Design review of a minibinder against a Cytophagales DUF86 domain-containing protein

The starting design was a helical minibinder of 68 residues, modelled with its second helix, fourth helix and a loop against a mostly helical surface of the DUF86 domain-containing protein. All structures and binding effects described here were computed, and none was measured.

Target sequence: MYNTKNLSYICTMLECIEKIFIYSSNFDNVEDFIWANDQQNYNASWGLLLAIGEESKRLDIALKNEYPQIPWRNIAGMRNFLAHDYRGIDYDLVYEVINNNLPNLKEVLIEMVSKVDYDQSLLRDALDSPYYRHIQYLRNKLHD

Starting binder sequence: MKEKLLKFLENEDYLAAREILLDALDEAEETGDESAKEVFEEFYEIYKQFVFDEDPMFKAFYNDLMNQ

Folding the sequences together gives this model.
């Protein structure tokens, strides 16, 4: 079982992913997503993608190695992965990551929760707080 | 690093502030140095001034470190 701090990293990444899904939903194409609401949806999603990348660096390396199908290096280097040196941010790649890669990452992160050593009260208290409001499905990991 | 933490909190960049707090926590745990624990404690107290409710994860980590 992996150290309890991994639970914090997993839940933060999941919350970020769920917010990105909220901000990117209901668009038929990348251009509509990028330019919606004076770029508010995109700007919020971009910040959350970078946060996912930074947080992923904190996950125990042995835990990440159990899931080699996830491109952990690209996630950790999210800014460099999504940017071109002379063209700036690749909006099509951003949209692809959100719609095709984040769902797979979410499934892995949910599975990882079962591999972390934590008191049930810690997860319950977190889910009762506003900091983790969009990951309530993790309540199925709690035993009453 | 204190100045960066304050800047992020003043700008409501709580995820960036989180990273500074976690770095300070990791330093305190890895070294066991009393000075590193004092840095984390100071940063945590600053964070508490900017948030209405503490993140329960941080509260648990703070309590674990301070009760060792």
């Amino acid at each position: 079982m992996y150290n309890t701090k991994n639970l914090s990293y997993i839940c933060t990444m999941l919350e970020c992913i769920e917010k990105i899904f909220i901000y990117s939903s209901n668009f038929d194409n990348v251009e509509d997503f990028i330019w919606a609401n004076d770029q508010q949806n995109y700007n919020a999603s971009w910040g959350l993608l970078l946060a996912i990348g930074e947080e992923s660096k904190r996950l125990d390396i042995a835990l990440k190695n159990e899931y080699p199908q996830i491109p952990w290096r690209n996630i950790a280097g999210m800014r460099n992965f999504l940017a071109h040196d002379y063209r700036g941010i690749d909006y099509d790649l951003v949209y692809e990551v959100i719609n095709n890669n984040l769902p797979n990452l979410k499934e892995v992160l949910i599975e990882m929760v079962s591999k972390v050593d934590y008191d049930q009260s810690l997860l319950r208290d977190a889910l009762d707080s506003p900091y983790y409001r969009h990951i309530q499905y993790l309540r199925n990991k709690l035993h009453d | 690093m204190k100045e960066k933490l304050l800047k992020f909190l003043e700008n409501e960049d709580y995820l960036a502030a989180r990273e500074i707090l976690l770095d300070a926590l990791d330093e305190a745990e890895e070294t066991g140095d009393e000075s590193a624990k004092e840095v984390f404690e100071e940063f945590y107290e600053i964070y508490k001034q900017f948030v209405f409710d503490e993140d329960p994860m941080f509260k648990a980590f703070y309590n674990d470190l301070m009760n060792q």

On the binder's second helix, Arg18 hydrogen-bonded to target Ser8 and Thr12 and formed a salt bridge with target Glu55. Binder Glu19, Asp23 and Asp26 paired with target Arg58, and binder Asp26 and Glu29 with target Lys5. The loop met target Tyr131 and Tyr132, while Pro56, Met57 and Phe61 of the fourth helix supplied nonpolar packing. Each mutant altered the binder and was compared with the best design so far.

Mutant 1. Changing Met57 to Gln was predicted to destabilize the complex severely. The methionine had lain among target Leu7, Ser8, Cys11, Leu122 and Tyr132, and without it no reliable binding arrangement emerged. Glutamine is similar in length, so the likely problem was burying a polar amide in a largely hydrophobic pocket.

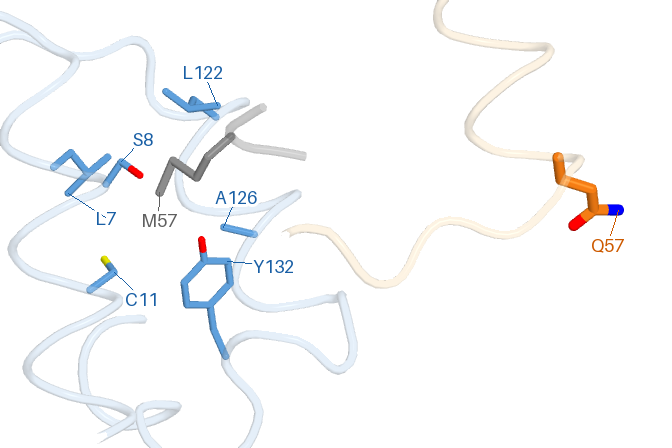
Met57 to Gln overlaid on the earlier pose near target Leu7, Cys11, Leu122 and Tyr132, with the old side chain gray, the new one orange and target residues blue. Each close-up shows one of several predicted models, with close polar atoms joined by dashes; the text goes by what most predictions agree on, which may be fewer bonds.

Mutant 2. Leu25 to Met, in the second helix, was predicted to be tolerated. Leucine had only grazed target Lys5, whereas methionine packed against it, and binder Met57 also reached target Ala126. The added contact brought no clear benefit, and Leu25 stayed.

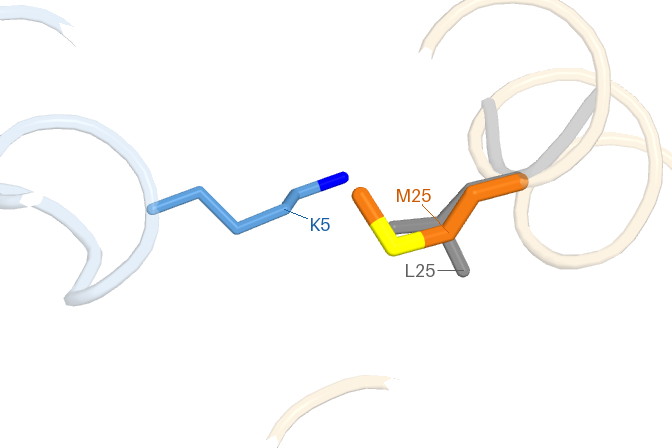
Leu25 to Met beside target Lys5.

Mutant 3. Together, Lys2 to Glu, Ala17 to Tyr, Pro56 to Asp and Met57 to Asp were predicted to be very damaging. The binder could not be placed with confidence. Lys2 and Ala17 had made no lasting target contact, but Pro56 had rested on target Asp125, Ala126 and Ser129, and Met57 had filled the pocket. Carboxylates plausibly suited neither site, although no single change could be blamed.

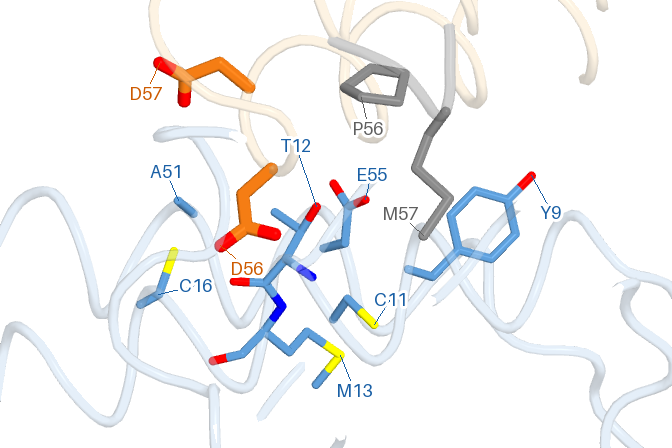
Met57 to Asp and Pro56 to Asp overlaid on the earlier pose, with target residues including Cys11, Thr12 and Glu55.

Mutant 4. Replacing Leu15 with Phe, in the second helix, was predicted to destabilize the complex. The ring kept leucine's contacts with target Cys16 and Ala51 and added target Leu48. The contacts did not explain the setback, though the rigid ring may have fitted less comfortably.

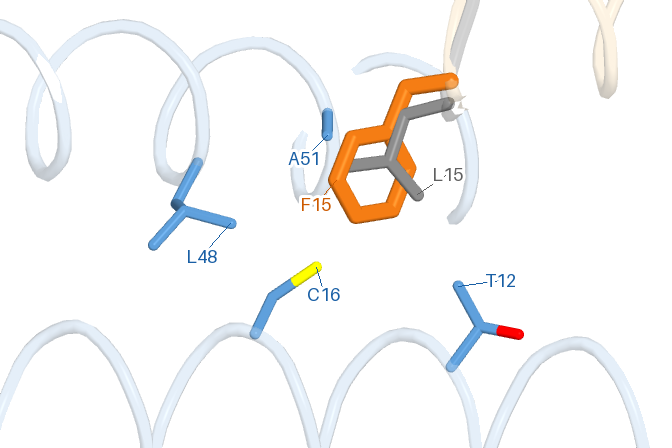
Leu15 to Phe near target Cys16, Leu48 and Ala51.

Mutant 5. Leu25 to Phe was predicted to be neutral. The ring packed against target Lys5, but binder Asp26 lost its salt bridge to that lysine, and binder Arg18 its hydrogen bond to the backbone of target Ser8. Gains and losses may have cancelled, and leucine was again retained.

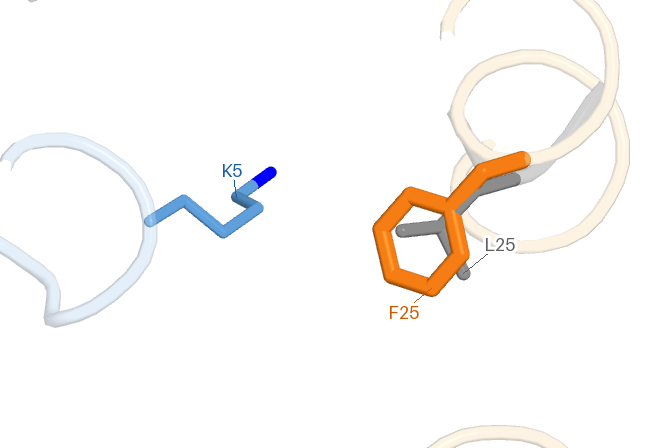
Leu25 to Phe beside target Lys5.

Mutant 6. Changing Glu54 to Lys in the binder's loop was predicted to be highly damaging. No dependable pose remained, although the glutamate had only brushed target Tyr131. Such marginal contact could not account for the result; the charge reversal perhaps disturbed the loop.

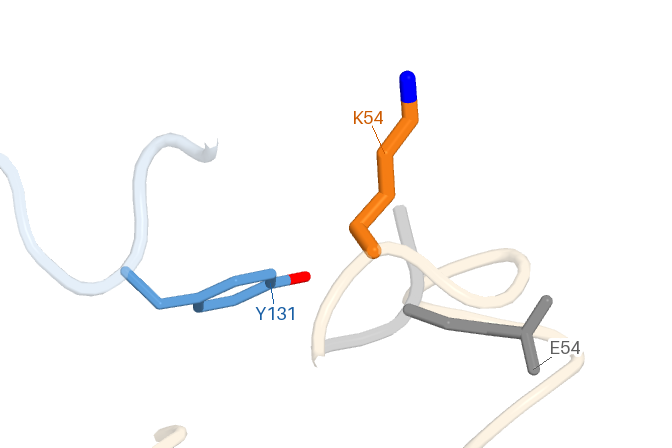
Binder Glu54 to Lys near target Tyr131.

Mutant 7. Met57 to Phe was predicted to stabilize the complex. Phenylalanine preserved the packing on target Leu7, Ser8, Cys11, Leu122 and Tyr132 and extended it to Ala126, suggesting that the pocket had room for a broader nonpolar group. This became the best design so far.

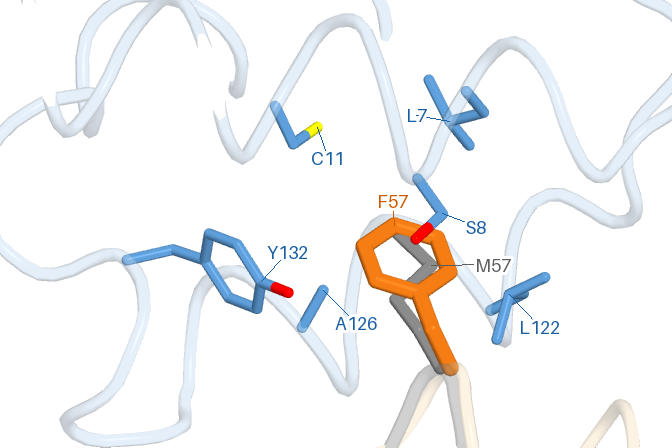
Met57 to Phe among target Leu7, Cys11, Leu122, Ala126 and Tyr132.

Mutant 8. The combination of Leu15 to Ser, Arg18 to Gln, Glu29 to Trp and Asp53 to His was predicted to destabilize the complex greatly. Its placement became uncertain. Serine offered little to replace leucine's packing, and neither glutamine nor tryptophan could reproduce the salt bridges to target Glu55 and Lys5. Asp53 had made a backbone hydrogen bond with target Tyr131. The individual effects could not be separated.

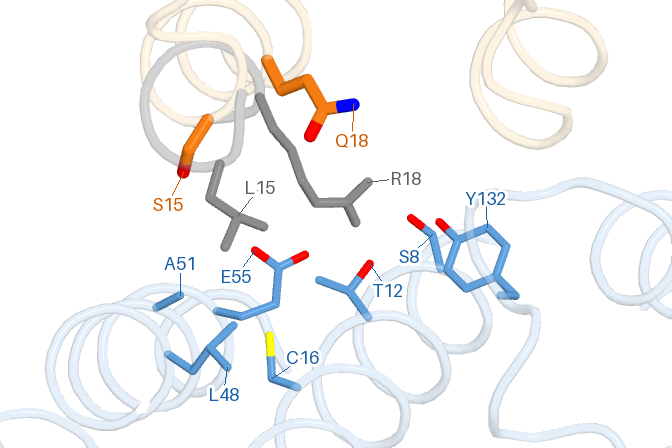
Arg18 to Gln and Leu15 to Ser near target Ser8, Thr12, Cys16 and Glu55.

Mutant 9. Glu41 to Lys, in the third helix, was predicted to be tolerated. Neither side chain engaged the target. Binder Arg18 stopped packing against target Glu55 without evident cost, and the change was set aside.

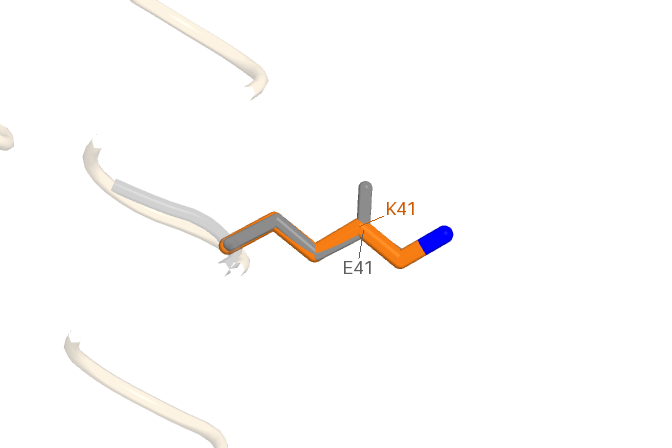
Glu41 to Lys, with no target residue close enough to draw.

Mutant 10. Changing the binder's Phe58 to Leu was predicted to be advantageous. Neither residue at this fourth-helix position touched the target steadily, and binder Arg18 lost its packing on target Glu55, so the contacts left the gain unexplained. Leucine may have helped the helix settle within the binder. It joined Phe57 in the best design so far.

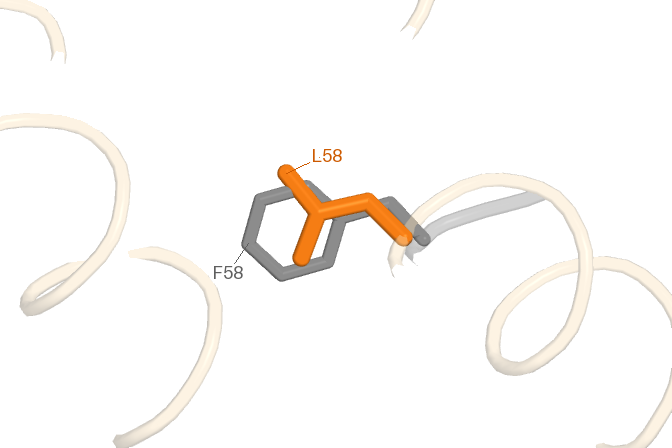
Binder Phe58 to Leu, with no target residue in range.

Mutant 11. Glu41 to Lys, now alongside Leu58, was again predicted to make little difference. The position remained outside the interface, where either charge seemed acceptable, and the mutant was not kept.

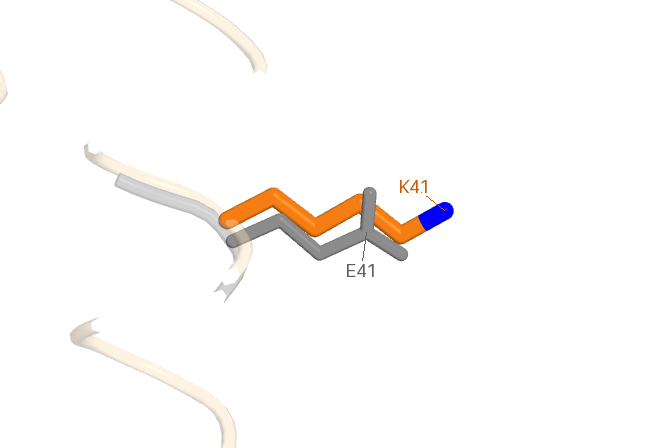
Glu41 to Lys, with no target residue nearby.

Mutant 12. Asp26 to Glu, Glu41 to Lys, Val51 to Tyr and Phe52 to Pro were jointly predicted to stabilize the complex. Glu26 held the salt bridge to target Arg58 but gave up the one to Lys5, against which binder Leu25 now packed. In the loop, Tyr51 packed on target Tyr131, which valine had scarcely reached, and binder Tyr14 gained contact with the same ring. Positions 41 and 52 stayed clear of the target. Aromatic packing may have helped, and proline may have stiffened the loop, but neither was tested alone. All four changes entered the best design so far.

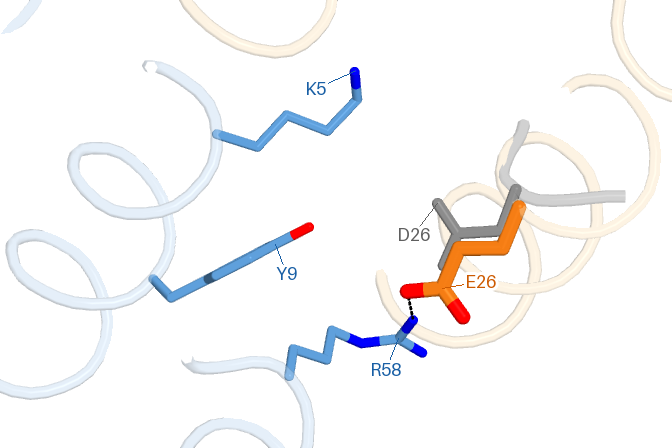
Asp26 to Glu near target Lys5, Tyr9 and Arg58.

Mutant 13. Shortening Glu19 to Asp was predicted to have no clear effect. Aspartate kept the salt bridge and backbone hydrogen bond with target Arg58, but also stayed near the like charge of target Glu55. Either acid apparently served, and Glu19 remained.

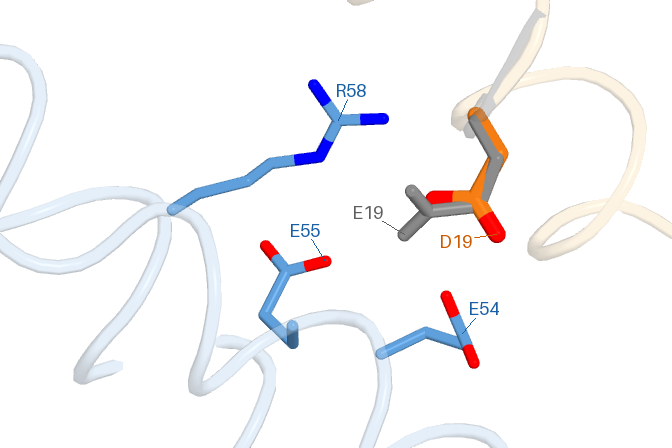
Glu19 to Asp near target Glu54, Glu55 and Arg58.

Mutant 14. Ala60 to Arg, in the fourth helix, was predicted to be tolerated. Arginine formed a salt bridge with target Asp119 and packed on target Leu122, which alanine had hardly met. The cost of ordering and desolvating a long charged side chain may have offset these gains. Ala60 was retained.

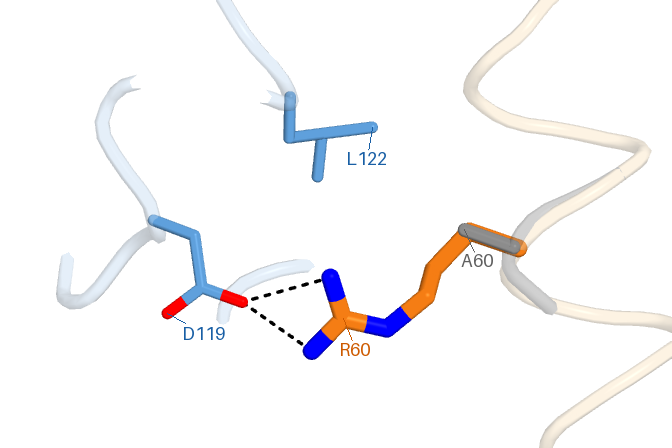
Ala60 to Arg beside target Asp119 and Leu122.

Mutant 15. Combining Glu19 to Pro, Glu26 to Leu, Phe57 to Tyr and Phe61 to Val was predicted to be severely damaging. No convincing pose was found. The changes removed acidic partners of target Arg58, put proline into a helix, added a hydroxyl to the pocket residue and shrank the side chain covering target Lys5 and Ser8. Any of these could have contributed.

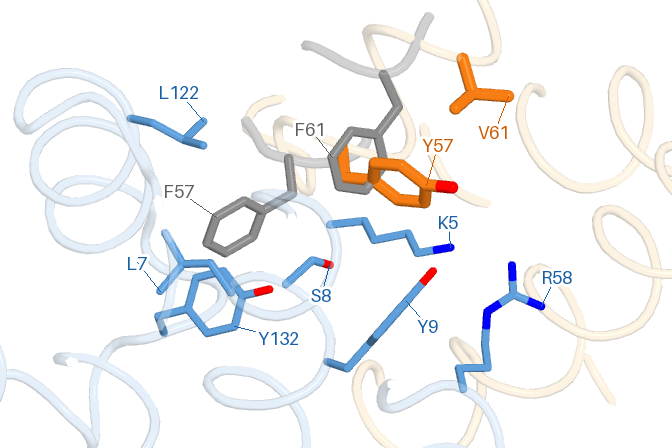
Phe57 to Tyr and Phe61 to Val near target Lys5, Leu7, Ser8, Leu122 and Tyr132.

Mutant 16. Pro56 to Arg was predicted to destabilize the complex sharply. Arginine still packed on target Asp125 and Ala126 but lost Ser129 and made no salt bridge, while binder Asp55 lost its packing on target Tyr131. Proline probably both fitted this surface and shaped the junction between the loop and the fourth helix.

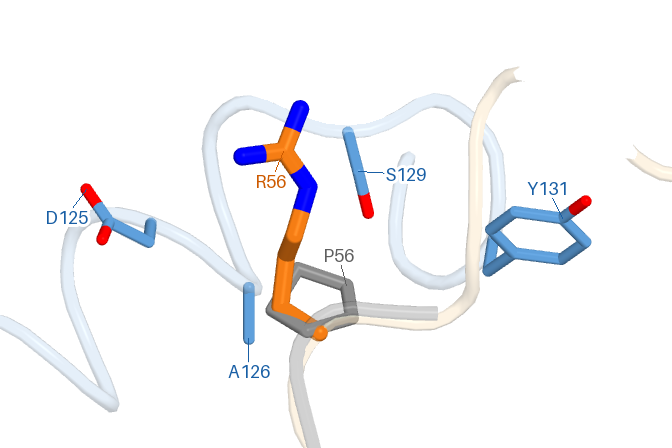
Pro56 to Arg near target Asp125, Ala126, Ser129 and Tyr131.

Mutant 17. Tyr14 to Phe, Asp23 to Glu, Glu26 to Asp and Phe57 to Asp were together predicted to be very damaging. The model gave no trustworthy placement. The first three changes conserved the ring that had met target Tyr131 and the charges that had paired with target Arg58. A carboxylate in the hydrophobic pocket was therefore the likeliest cause, though it was not isolated.

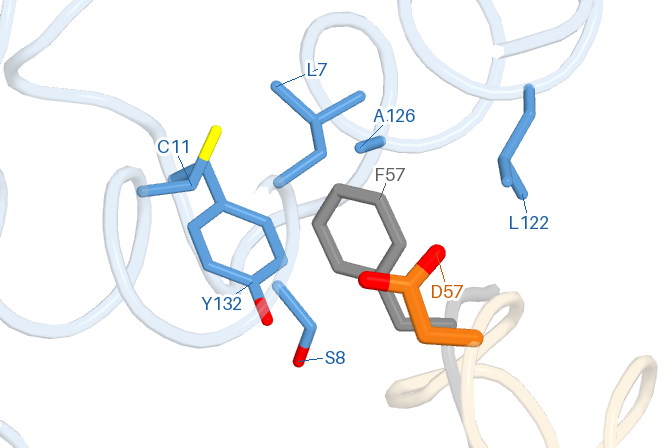
Phe57 to Asp overlaid on the earlier pose among target Leu7, Cys11, Leu122 and Tyr132.

Mutant 18. Lengthening the loop's Asp53 to Glu was predicted to be neutral. The backbone hydrogen bond with target Tyr131 persisted, and new packing on target Pro130 brought no discernible gain. Asp53 stayed.

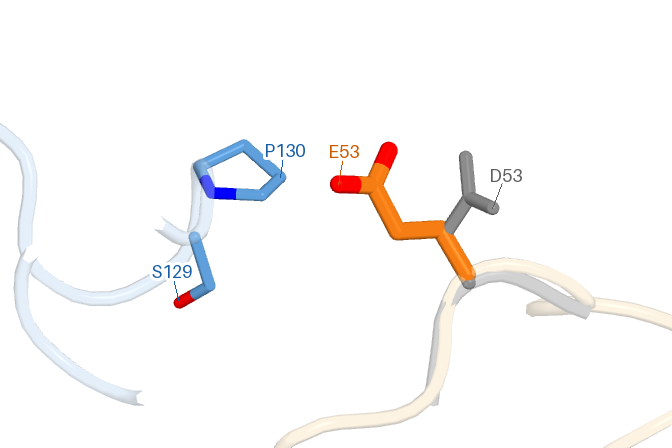
Asp53 to Glu beside target Ser129 and Pro130.

Mutant 19. Returning Phe57 to Met was predicted to be tolerated. Methionine lost target Ala126 but kept the other pocket contacts. Phenylalanine was retained, although its earlier advantage evidently depended on the surrounding sequence or was less firm than it had seemed.

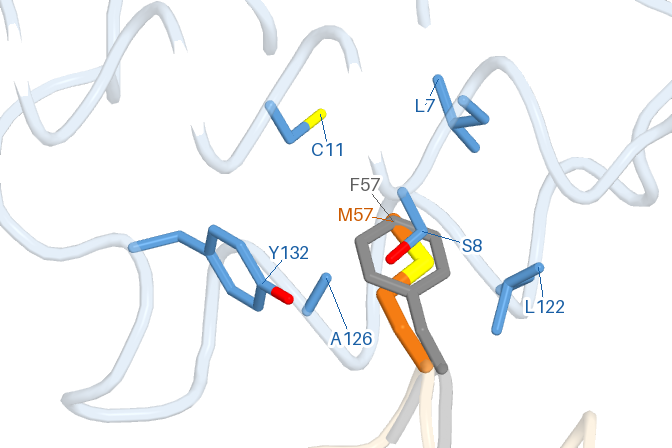
Phe57 to Met among target Leu7, Cys11, Leu122, Ala126 and Tyr132.

The best design overall was mutant 12, which carried Glu26, Lys41, Tyr51, Pro52, Phe57 and Leu58. Its interface was modelled with confidence, and it was predicted to bind far better than the starting design.

Final binder sequence: MKEKLLKFLENEDYLAAREILLDALEEAEETGDESAKEVFKEFYEIYKQFYPDEDPFLKAFYNDLMNQ

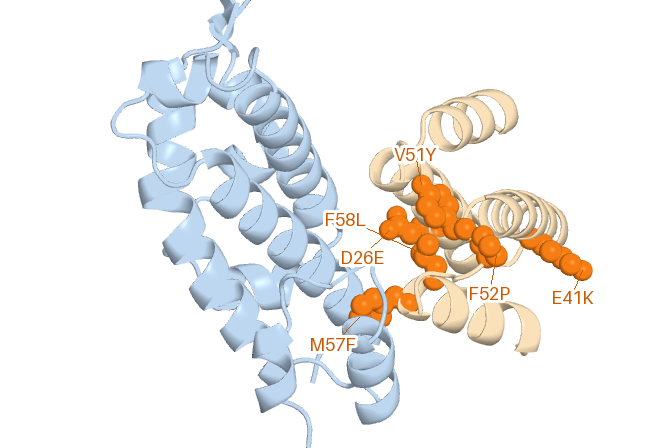
The whole final complex, with the target pale blue, the binder pale orange and side chains that differ from the start as orange spheres.

The predictions favored Phe or Met at binder position 57, in the pocket lined by target Leu7, Cys11, Leu122 and Tyr132, and proline at 56. In the best model, binder Phe61 covered target Lys5 and Ser8, binder Tyr14 and Tyr51 packed on target Tyr131, and binder Asp55 hydrogen-bonded to target Tyr132. On the polar side, acids at binder positions 19, 23 and 26 faced target Arg58, binder Glu29 paired with target Lys5, and binder Arg18 engaged target Ser8, Thr12 and Glu55. Most of these supporting contacts were never tested singly.

Outside the interface, the predictions preferred Leu to Phe at binder position 58. They argued against polar or charged residues at 57, arginine at 56, lysine at 54 and phenylalanine at 15. Extra contacts from positions 25, 53 and 60 brought no predicted benefit on their own.